# Tuning an antibody Fv against C. elegans DBL-1

Target sequence: RKNRKKGRKHHNTEAESNLCRRTDFYVDFDDLNWQDWIMAPKGYDAYQCQGSCPNPMPAQLNATNHAIIQSLLHSLRPDEVPPPCCVPTETSPLSILYMDVDKVIVIREYADMRVESCGCR

Starting binder: VH: EVQLVQSGAEVKKPGASVKVSCKASGYTFRAHKMHWVRQAPGQGLEWIGGINVLFDTTFYRRKFQGRVTMTADTSTSTVYMELSSLRSEDTAVYYCARESSPSTKDIGYWGQGTLVTVSS VL: DVQVTQSPSSLSASVGDRVTITCRSSQSLLDKRGINRLSWYLHKPGKAPQLLIYEASNRASGVPDRFSGSGSGTDFTLTISSLQPEDFATYYCQQDNRLPFTFGQGTKVEIK

Backbone model:
């Protein structure tokens, strides 16, 4: 393997930069004009899923049986069956600070705000 | 198509409470903020407050603080405004209204209005 | 709170007239993105308010091009270039730069 210096055999496995993966995505609440309803945070790292779900399906994508079958059918009939989608497979909550009607500072936890992992589904 | 359908007219005595409903359809209910605006007879439009449905957080104009509660029921796509300790000056047509888009503050969609009459 | 004040409170005009309504804010309505946070609404008795102009100068969907908005900062204008019979109504400016949102007192446009 490897590949680092001139003269080495170039083993071209799947290009990992194109595979389904979690990428950076920062949410600034000001961009949504939500700053008047939320005291903190001003924004957060939400992350996002990007990339392809190719056939053959790489083992690191931990695709479901459904996604594997869909990928195989896509390779046979690309105009009829779409490839699987790169989507969040695990999420985590975000705690948000706001002021309620009685001017009391409140913290609430909101589910499914941050992507922890991505996969082909 | 965005529709906001409000509950019917109400007649109340001073000191009572009223709860006006606003059923939303034609869009992703949790993705948009909802506002309440009223107009008393012979008066201009008055913003009462609003709710960010996604976070279930509210902001009320100070004169209504302590008397108004805005809530949302995502299972029925309905927003409610409850106004307590009613006075004759609370007689007005009450409108629910949705922001034009999730990223803007202007108010492009309006319910048909609900007349609340407070008579002694 | 941000106050917005309209002028005039009422006016009489004939069909075909050019009508100008002004709105003055107690604070600048220019937000950090350079957008003027001022809207104009039309309101007829028995009907819901209708958004005419948003962000000071943009016509809302379906609004005829005889309606135009201009201005920046604290001074704003709604112009109706050629008044039509359906334009006799009360007009409101409204700021949305800071909560609470506030409306002007209204300008009633009546037939002469």
């Amino acid at each position: 393997r490897k590949n680092r210096k001139k003269g080495r055999k170039h083993h071209n496995t799947e290009a990992e930069s194109n595979l389904c993966r979690r990428t950076d995505f920062y949410v600034d609440f000001d961009d949504l004009n939500w700053q008047d309803w939320i005291m903190a945070p001003k924004g957060y790292d939400a992350y996002q899923c990007q990339g392809s779900c190719p056939n053959p399906m790489p083992a690191q994508l931990n695709a479901t049986n459904h996604a594997i079958i869909q990928s195989l059918l896509h390779s046979l009939r690309p105009d009829e069956v779409p490839p699987p989608c790169c989507v969040p497979t695990e999420t985590s909550p975000l705690s948000i600070l706001y002021m309620d009607v009685d001017k009391v500072i409140v913290i609430r936890e909101y589910a499914d705000m941050r992507v922890e992992s991505c996969g082909c589904r | 198509e965005v529709q906001l359908v409000q509950s019917g007219a109400e007649v109340k005595k001073p000191g009572a409470s009223v709860k006006v409903s606003c059923k939303a359809s034609g869009y992703t209910f949790r993705a948009h903020k909802m506002h309440w605006v009223r107009q008393a007879p012979g008066q201009g439009l008055e913003w009462i407050g609003g709710i960010n449905v996604l976070f279930d957080t509210t902001f009320y104009r100070r004169k209504f603080q302590g008397r108004v509660t805005m809530t949302a029921d995502t299972s029925t796509s309905t927003v409610y405004m409850e106004l307590s300790s009613l006075r004759s000056e609370d007689t007005a047509v009450y409108y629910c209204a949705r922001e034009s888009s999730p990223s803007t503050k202007d108010i492009g969609y309006w319910g048909q209005g609900t007349l609340v009459t407070v008579s002694s | 709170d941000v106050q917005v004040t309209q002028s005039p409170s009422s006016l009489s005009a004939s069909v075909g007239d050019r009508v100008t309504i002004t709105c003055r804010s107690s604070q600048s309505l220019l937000d950090k993105r350079g957008i003027n946070r001022l809207s104009w609404y039309l309101h007829k008795p028995g009907k819901a308010p209708q958004l005419l102009i948003y962000e000071a100068s943009n016509r809302a969907s379906g609004v005829p091009d005889r309606f135009s908005g201009s201005g920046s900062g604290t001074d704003f204008t709604l112009t109706i270039s050629s008044l039509q019979p359906e334009d006799f109504a009360t007009y409101y400016c409204q700021q949305d730069n800071r909560l609470p949102f506030t409306f002007g007192q209204g300008t009633k446009v009546e037939i002469k």

The target was DBL-1, a TGF-beta family protein from Caenorhabditis elegans. All structures and binding outcomes described here were computed, and none was measured. Binder residues carry H: for the heavy chain or L: for the light chain, while target residues have no prefix. Numbering runs sequentially along each chain and follows no antibody scheme.

The site included a largely helical stretch from Asp30 to Trp37, mixing acidic residues with tryptophans, and strands bearing Tyr98, Arg108, Tyr110 and Met113. Each step applied one or two swaps to the template, meaning the best design so far.

## CDR-H2 and the loops around Asn33

Step 1 made H:Leu54Val + H:Asp56Gln, and the variant was predicted to bind about as well as the template. H:Leu54 had rested against Trp34, and H:Asp56 had formed a salt bridge with Arg108. The swaps shortened one side chain and neutralized the other, but the modelled pose was too uncertain to show how they were accommodated.

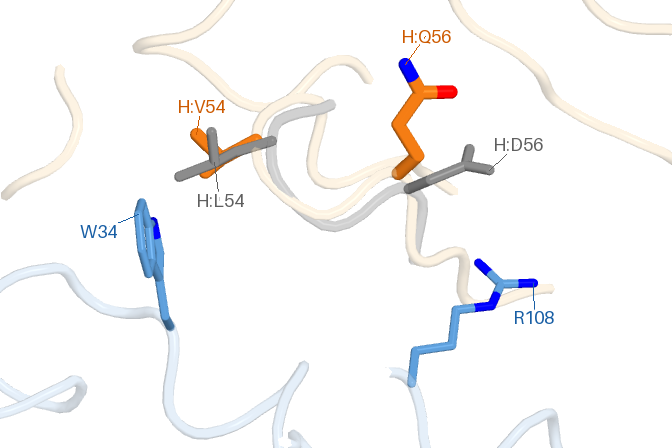
H:Leu54Val + H:Asp56Gln near Trp34 and Arg108, with old side chains in gray, new ones in orange and target residues in blue. The close-ups each come from a single predicted structure, whose polar contacts are dashed; the description keeps to bonds found in a majority of the models.

In step 2, predicted affinity for H:Thr58Val + L:Arg33Glu stayed about the same. H:Thr58 in CDR-H2 had grazed Trp37 and Val101, while L:Arg33 in CDR-L1 had hydrogen-bonded to Asn33 and the Asp30 backbone. Glutamate would seem a poor match for this acidic stretch, and no reliable pose explained why it was tolerated.

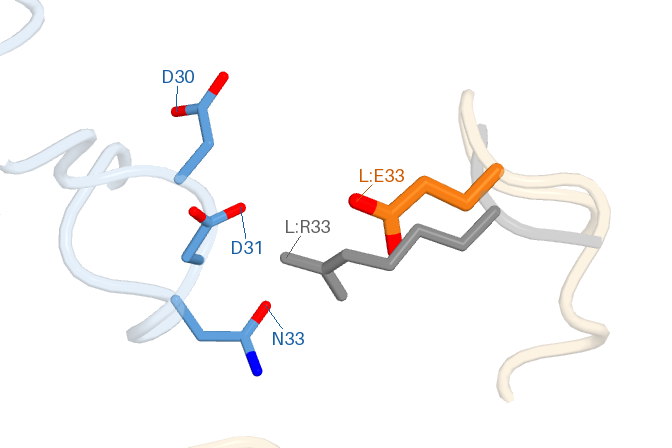
L:Arg33Glu beside Asp30, Asp31 and Asn33.

Step 3, H:Phe55Glu + L:Arg33Glu, left the binder's modelled hold looser. H:Phe55 in CDR-H2 had nestled among Trp34, Ile38, Ile96, Tyr110 and Met113. The new side chains could not be placed with confidence. A charge in that hydrophobic patch was a plausible cause, although neither swap was tested alone.

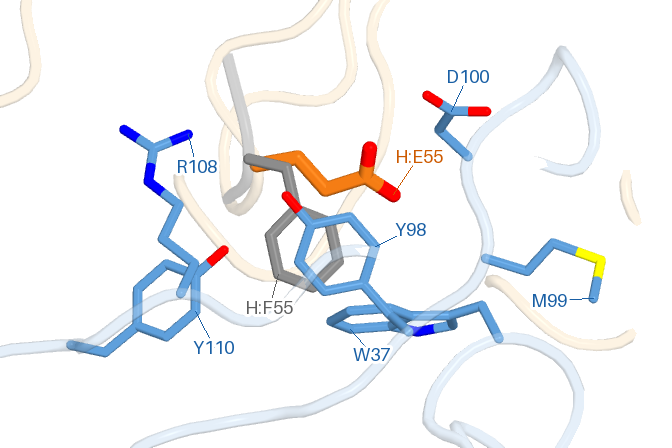
H:Phe55Glu, with the old binder overlaid on the new pose, near Trp37, Tyr98, Arg108 and Tyr110.

Step 4 assessed H:Pro102Met + L:Arg33His, which was expected to bind about as strongly as the template. H:Pro102 in CDR-H3 had only brushed Leu32, so it had little packing to lose. An uncertain pose left open whether histidine took over the arginine's hydrogen bonds.

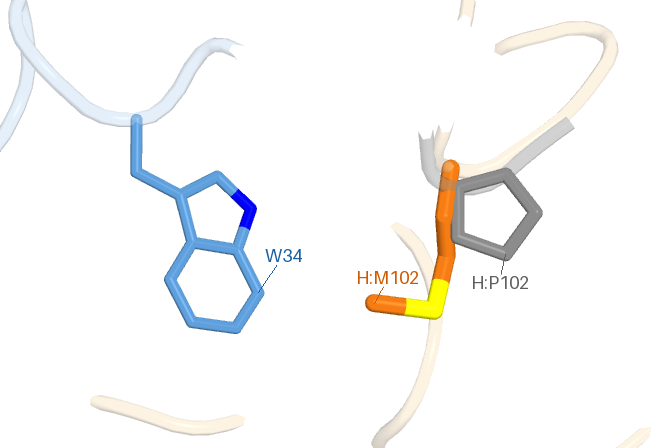
H:Pro102Met shown with Trp34.

## The aromatic patch and the CDR3 loops

Step 5 made H:Phe55Leu, which was predicted to bind better and became the template. Leucine kept the packing against Trp34 and Tyr110 but gave up Ile38, Ile96 and Met113. Its backbone hydrogen-bonded to Arg108 as well as Tyr110. Elsewhere, H:Lys33 gained a hydrogen bond to the Leu32 backbone, and the H:Pro102 backbone gained one to Asn33. The smaller hydrophobic side chain may have let the loops settle more favorably.

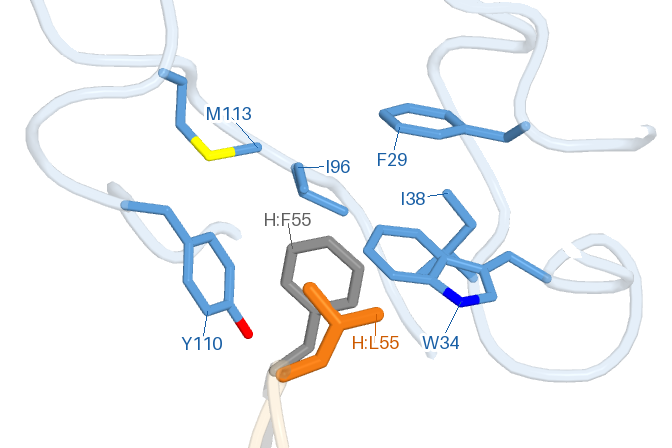
H:Phe55Leu among Trp34, Ile38, Ile96, Tyr110 and Met113.

In step 6, computed affinity for H:Thr57Gly + H:Ile107Phe went down. H:Thr57 in CDR-H2 had leaned on Tyr98, whereas glycine made a backbone hydrogen bond to Trp37, and the neighboring H:Asp56 lost its salt bridge. Position H:107 in CDR-H3 had no stable target contact with either side chain. Lost packing or a floppier CDR-H2 could explain the decline, though the phenylalanine may have contributed indirectly.

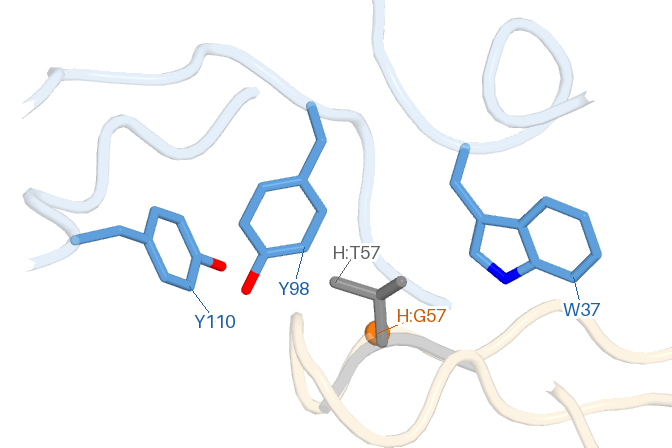
H:Thr57Gly near Trp37, Tyr98 and Tyr110.

Step 7, L:Asn97Lys + L:Arg98Asn, loosened the predicted hold. Both CDR-L3 residues had lightly touched Asp36. The new lysine still did, but the new asparagine did not. L:Arg33 gained a salt bridge to Asp30, while H:Tyr60 lost its packing against Val101 and H:Pro102 its bond to Asn33, suggesting a shift across the interface.

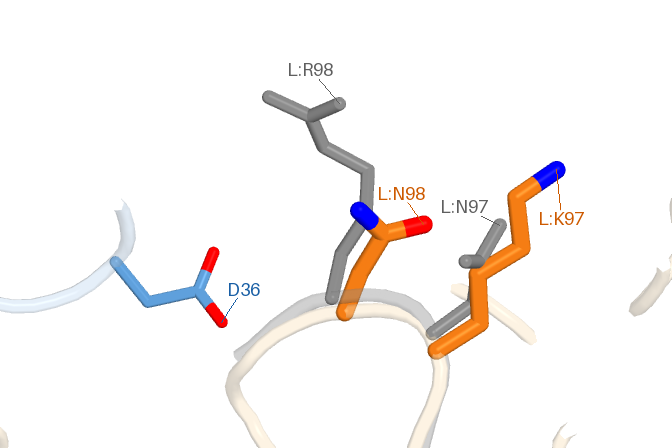
L:Asn97Lys + L:Arg98Asn beside Asp36.

Step 8 assessed H:Ile107Leu, and modelled binding was about as strong as the template's. Neither isomer made lasting contact with the target. Distant contacts came and went, with H:His35 meeting Trp37 and H:Tyr60 leaving Val101, to no evident net effect.

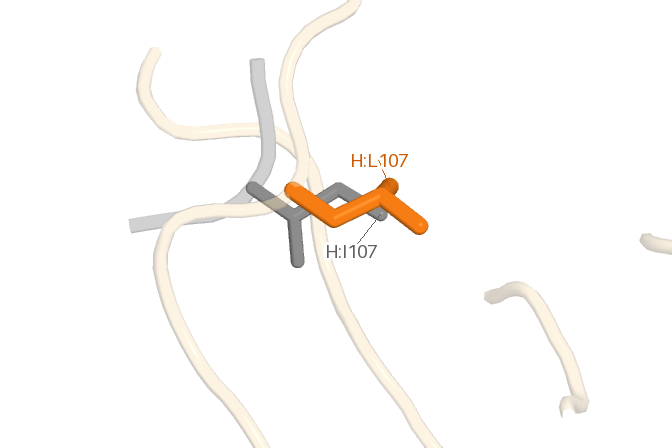
H:Ile107Leu, with no target residue near enough to be drawn.

Step 9 made H:Thr58Ala, and next to the template it was predicted to bind worse. Alanine still skimmed Trp37 but no longer reached Val101. H:Tyr60 also left Val101, and the hydrogen bonds from H:Lys33 and H:Pro102 disappeared, although H:Leu55 and H:Thr57 gained contacts. A branched side chain at H:58 may have helped support the loop.

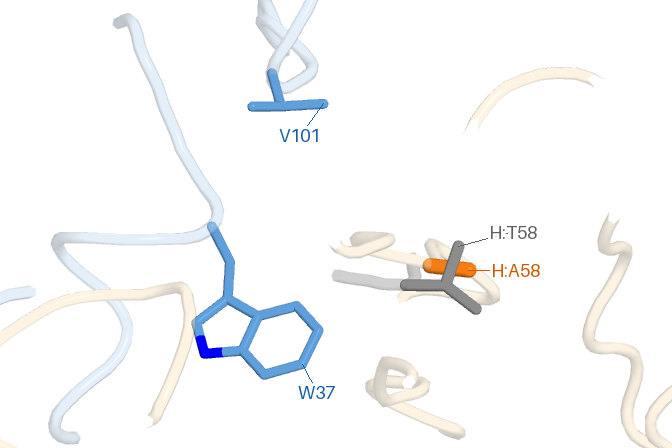
H:Thr58Ala near Trp37 and Val101.

## Met113, Tyr98 and the surroundings of Trp37

In step 10, predicted affinity for H:Leu54Phe + L:Asn97Tyr went up by a large margin, and the pair entered the template. Leucine at H:54 had packed against Trp34 alone, while phenylalanine reached Met113 too. Aromatic rings generally sit well against tryptophan and methionine. L:Tyr97, like the asparagine before it, only grazed Asp36. The contacts thus pointed toward the phenylalanine, but no variant separated the two swaps.

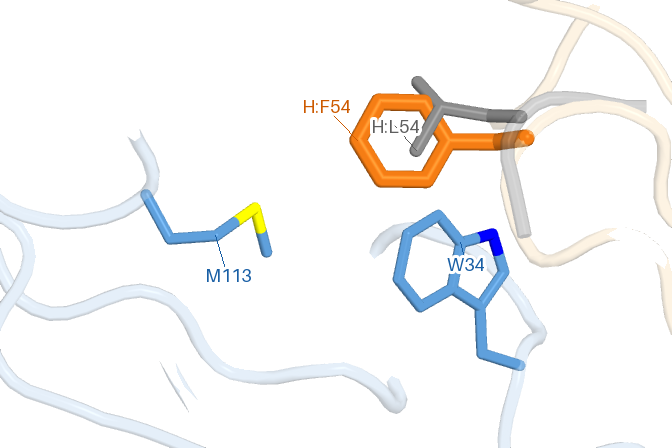
H:Leu54Phe with Trp34 and Met113.

Step 11, H:Thr57Ile, tightened the modelled hold and was carried forward. Both residues lay against Tyr98, but isoleucine offered the ring a larger, wholly nonpolar surface, which probably suited it better. Meanwhile, the framework residue H:Gln65 gained a hydrogen bond to the Val101 backbone, and H:Pro102 and L:Leu99 lost backbone hydrogen bonds.

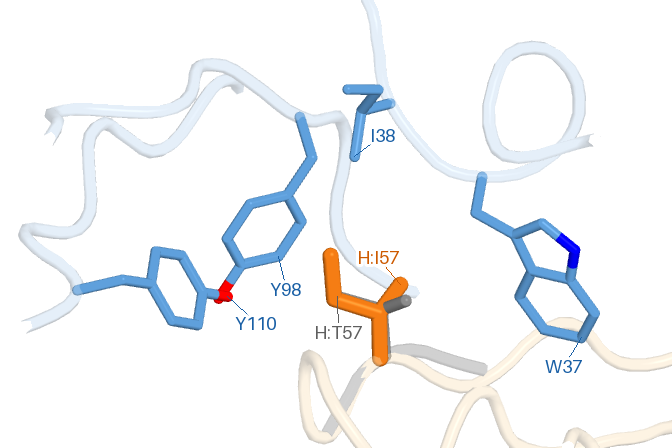
H:Thr57Ile among Trp37, Ile38, Tyr98 and Tyr110.

Step 12 assessed H:Ile51Gln + H:Lys105Leu, which was computed to bind about as strongly as the template. Position H:51 in CDR-H2 stayed at the fringe of Trp37. In CDR-H3, leucine kept the lysine's packing against Asn33 but lost its salt bridge to Asp36, and L:Lys32 let go of Asp30. Extra CDR-H2 packing against Trp37, Ile38 and Val101 may have compensated.

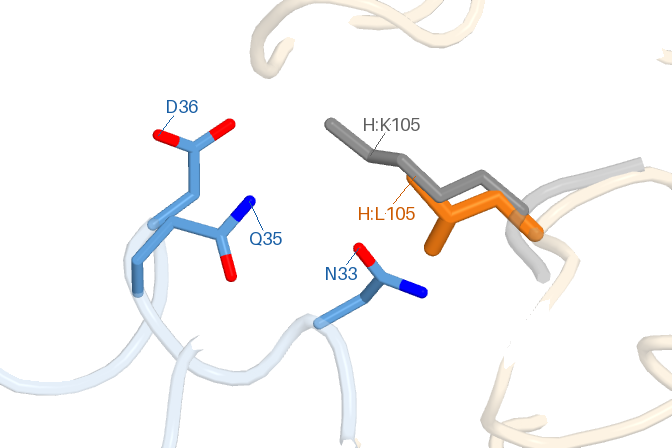
H:Lys105Leu beside Asn33, Gln35 and Asp36.

Step 13 made H:Ile51Val, and the variant was predicted to bind about equally well. Both side chains made only glancing contact with Trp37, so trimming a carbon apparently cost little.

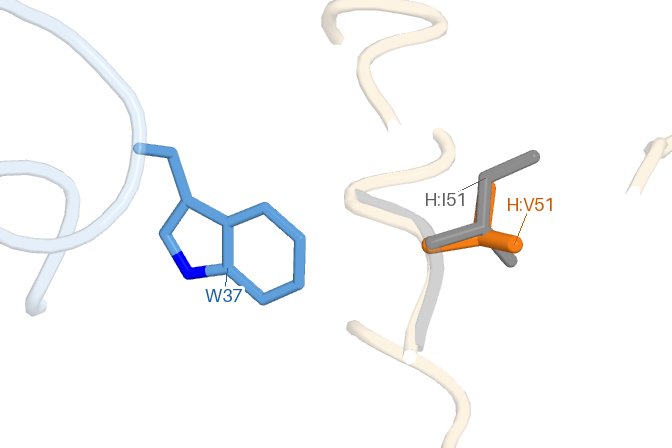
H:Ile51Val near Trp37.

In step 14, modelled affinity for H:Leu55Ile + H:Ser103His stayed roughly level. Isoleucine preserved the packing against Trp34 and Tyr110 but lost the backbone bond to Arg108, and H:Phe54 slipped off Met113. In CDR-H3, histidine kept the serine's backbone bond to Asn33 and added a hydrogen bond to the Asp31 backbone. Gains in one loop may have offset losses in the other.

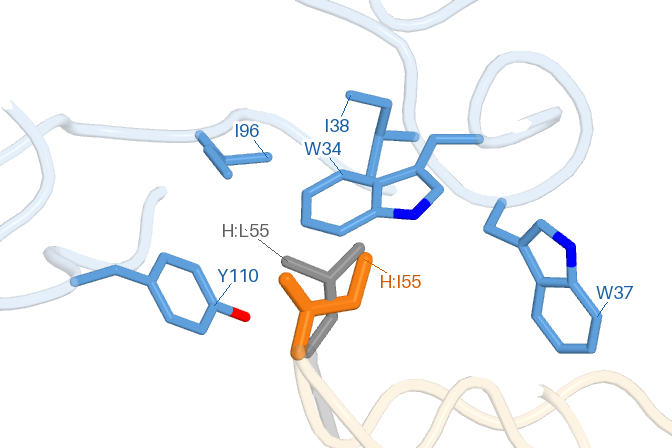
H:Leu55Ile among Trp34, Trp37, Ile38, Ile96 and Tyr110.

## The charged rim and the flanks of CDR-H2

Step 15, H:Asp56Gly + H:Lys105Thr, left the predicted hold slightly looser. The salt bridges to Arg108 and Asp36 both vanished, although threonine still rested on Asn33. The small penalty suggested that these ion pairs contributed modestly, or that new packing by H:Leu55 and H:Ile57 softened their loss.

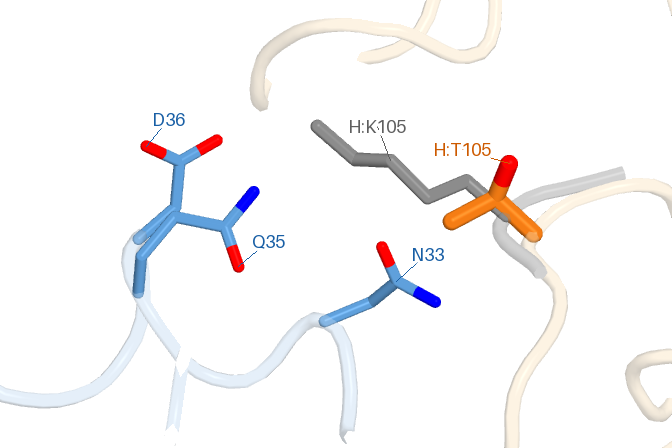
H:Lys105Thr beside Asn33, Gln35 and Asp36.

Step 16 assessed H:Thr58Val + L:Arg33Lys, which was expected to bind slightly more strongly and became the template. Valine, branched like threonine, kept the light contact with both Trp37 and Val101. L:Arg33 had by then formed a salt bridge with Asp31, and lysine retained it while adding a hydrogen bond to the Asp30 backbone. Either swap could have supplied the small gain.

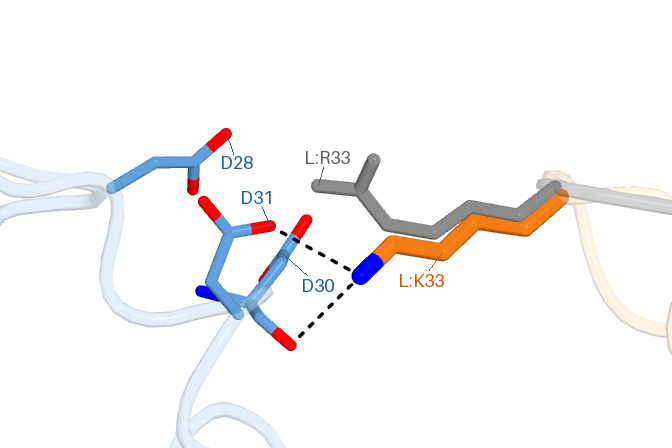
L:Arg33Lys near Asp28, Asp30 and Asp31.

Step 17 made L:Lys32Asn, which was predicted to bind about as well as the template. This CDR-L1 lysine had packed against Asp30 and formed a salt bridge with it, but had also sat near the positive Lys42. Asparagine scarcely reached Asp30. Removing an attraction and a repulsion together may have evened out.

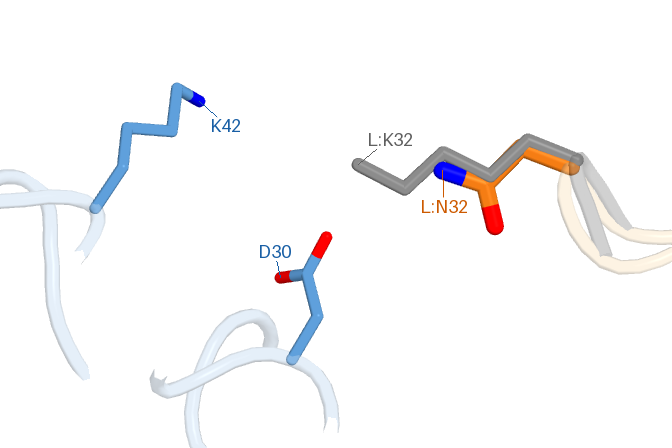
L:Lys32Asn with Asp30 and Lys42.

In step 18, computed affinity for H:Gly50Ile + H:Ile57Leu stayed about the same. Both new CDR-H2 side chains pressed against Trp37, which the glycine had hardly touched, and leucine kept the contact with Tyr98. However, H:Phe59 lost Trp37 and H:Lys105 lost its salt bridge, so the swaps seemed to trade some contacts for others.

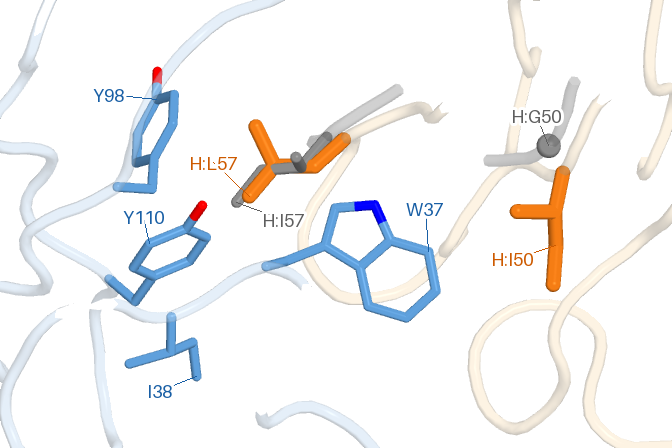
H:Gly50Ile + H:Ile57Leu among Trp37, Ile38, Tyr98 and Tyr110.

## The whole interface

The best design was the template from step 16, predicted to bind far better than the start and modelled with a confident interface. It carried H:Leu54Phe + H:Phe55Leu + H:Thr57Ile + H:Thr58Val + L:Arg33Lys + L:Asn97Tyr.

Final binder: VH: EVQLVQSGAEVKKPGASVKVSCKASGYTFRAHKMHWVRQAPGQGLEWIGGINVFLDIVFYRRKFQGRVTMTADTSTSTVYMELSSLRSEDTAVYYCARESSPSTKDIGYWGQGTLVTVSS VL: DVQVTQSPSSLSASVGDRVTITCRSSQSLLDKKGINRLSWYLHKPGKAPQLLIYEASNRASGVPDRFSGSGSGTDFTLTISSLQPEDFATYYCQQDYRLPFTFGQGTKVEIK

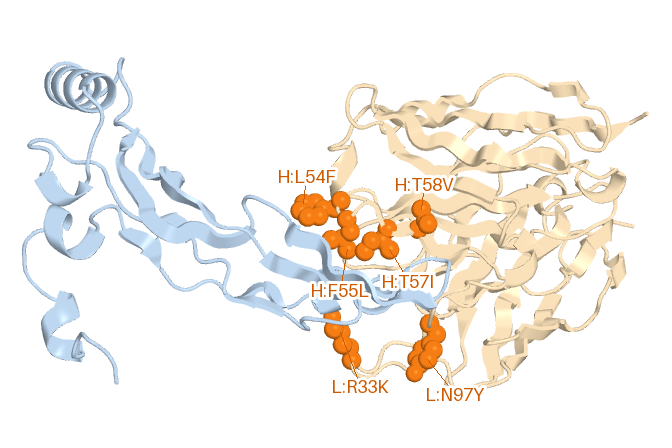
The final complex, with the target in pale blue, the binder in pale orange and side chains that differ from the start as orange spheres.

The predictions favored a hydrophobic CDR-H2 fitted to the target's aromatic residues. That meant a medium aliphatic side chain at H:55 against Trp34 and Tyr110, another at H:57 against Tyr98, and a small branched one at H:58. Phenylalanine at H:54, spanning Trp34 and Met113, was favored jointly with tyrosine at L:97. H:Lys33, H:Asn52, H:Phe59 and L:Leu99 surrounded Trp37, while the CDR-H3 backbone held Asn33.

At the rim, the favored design matched the target's charges, with H:Asp56 facing Arg108, H:Lys105 facing Asp36 and L:Lys33 facing Asp31, though these positions were fairly forgiving. The predictions argued against alanine at H:58. On the weaker evidence of paired swaps, they also discouraged a negative charge at H:55, glycine at H:57, lysine at L:97 with asparagine at L:98 and, mildly, removing the H:56 and H:105 salt bridges together.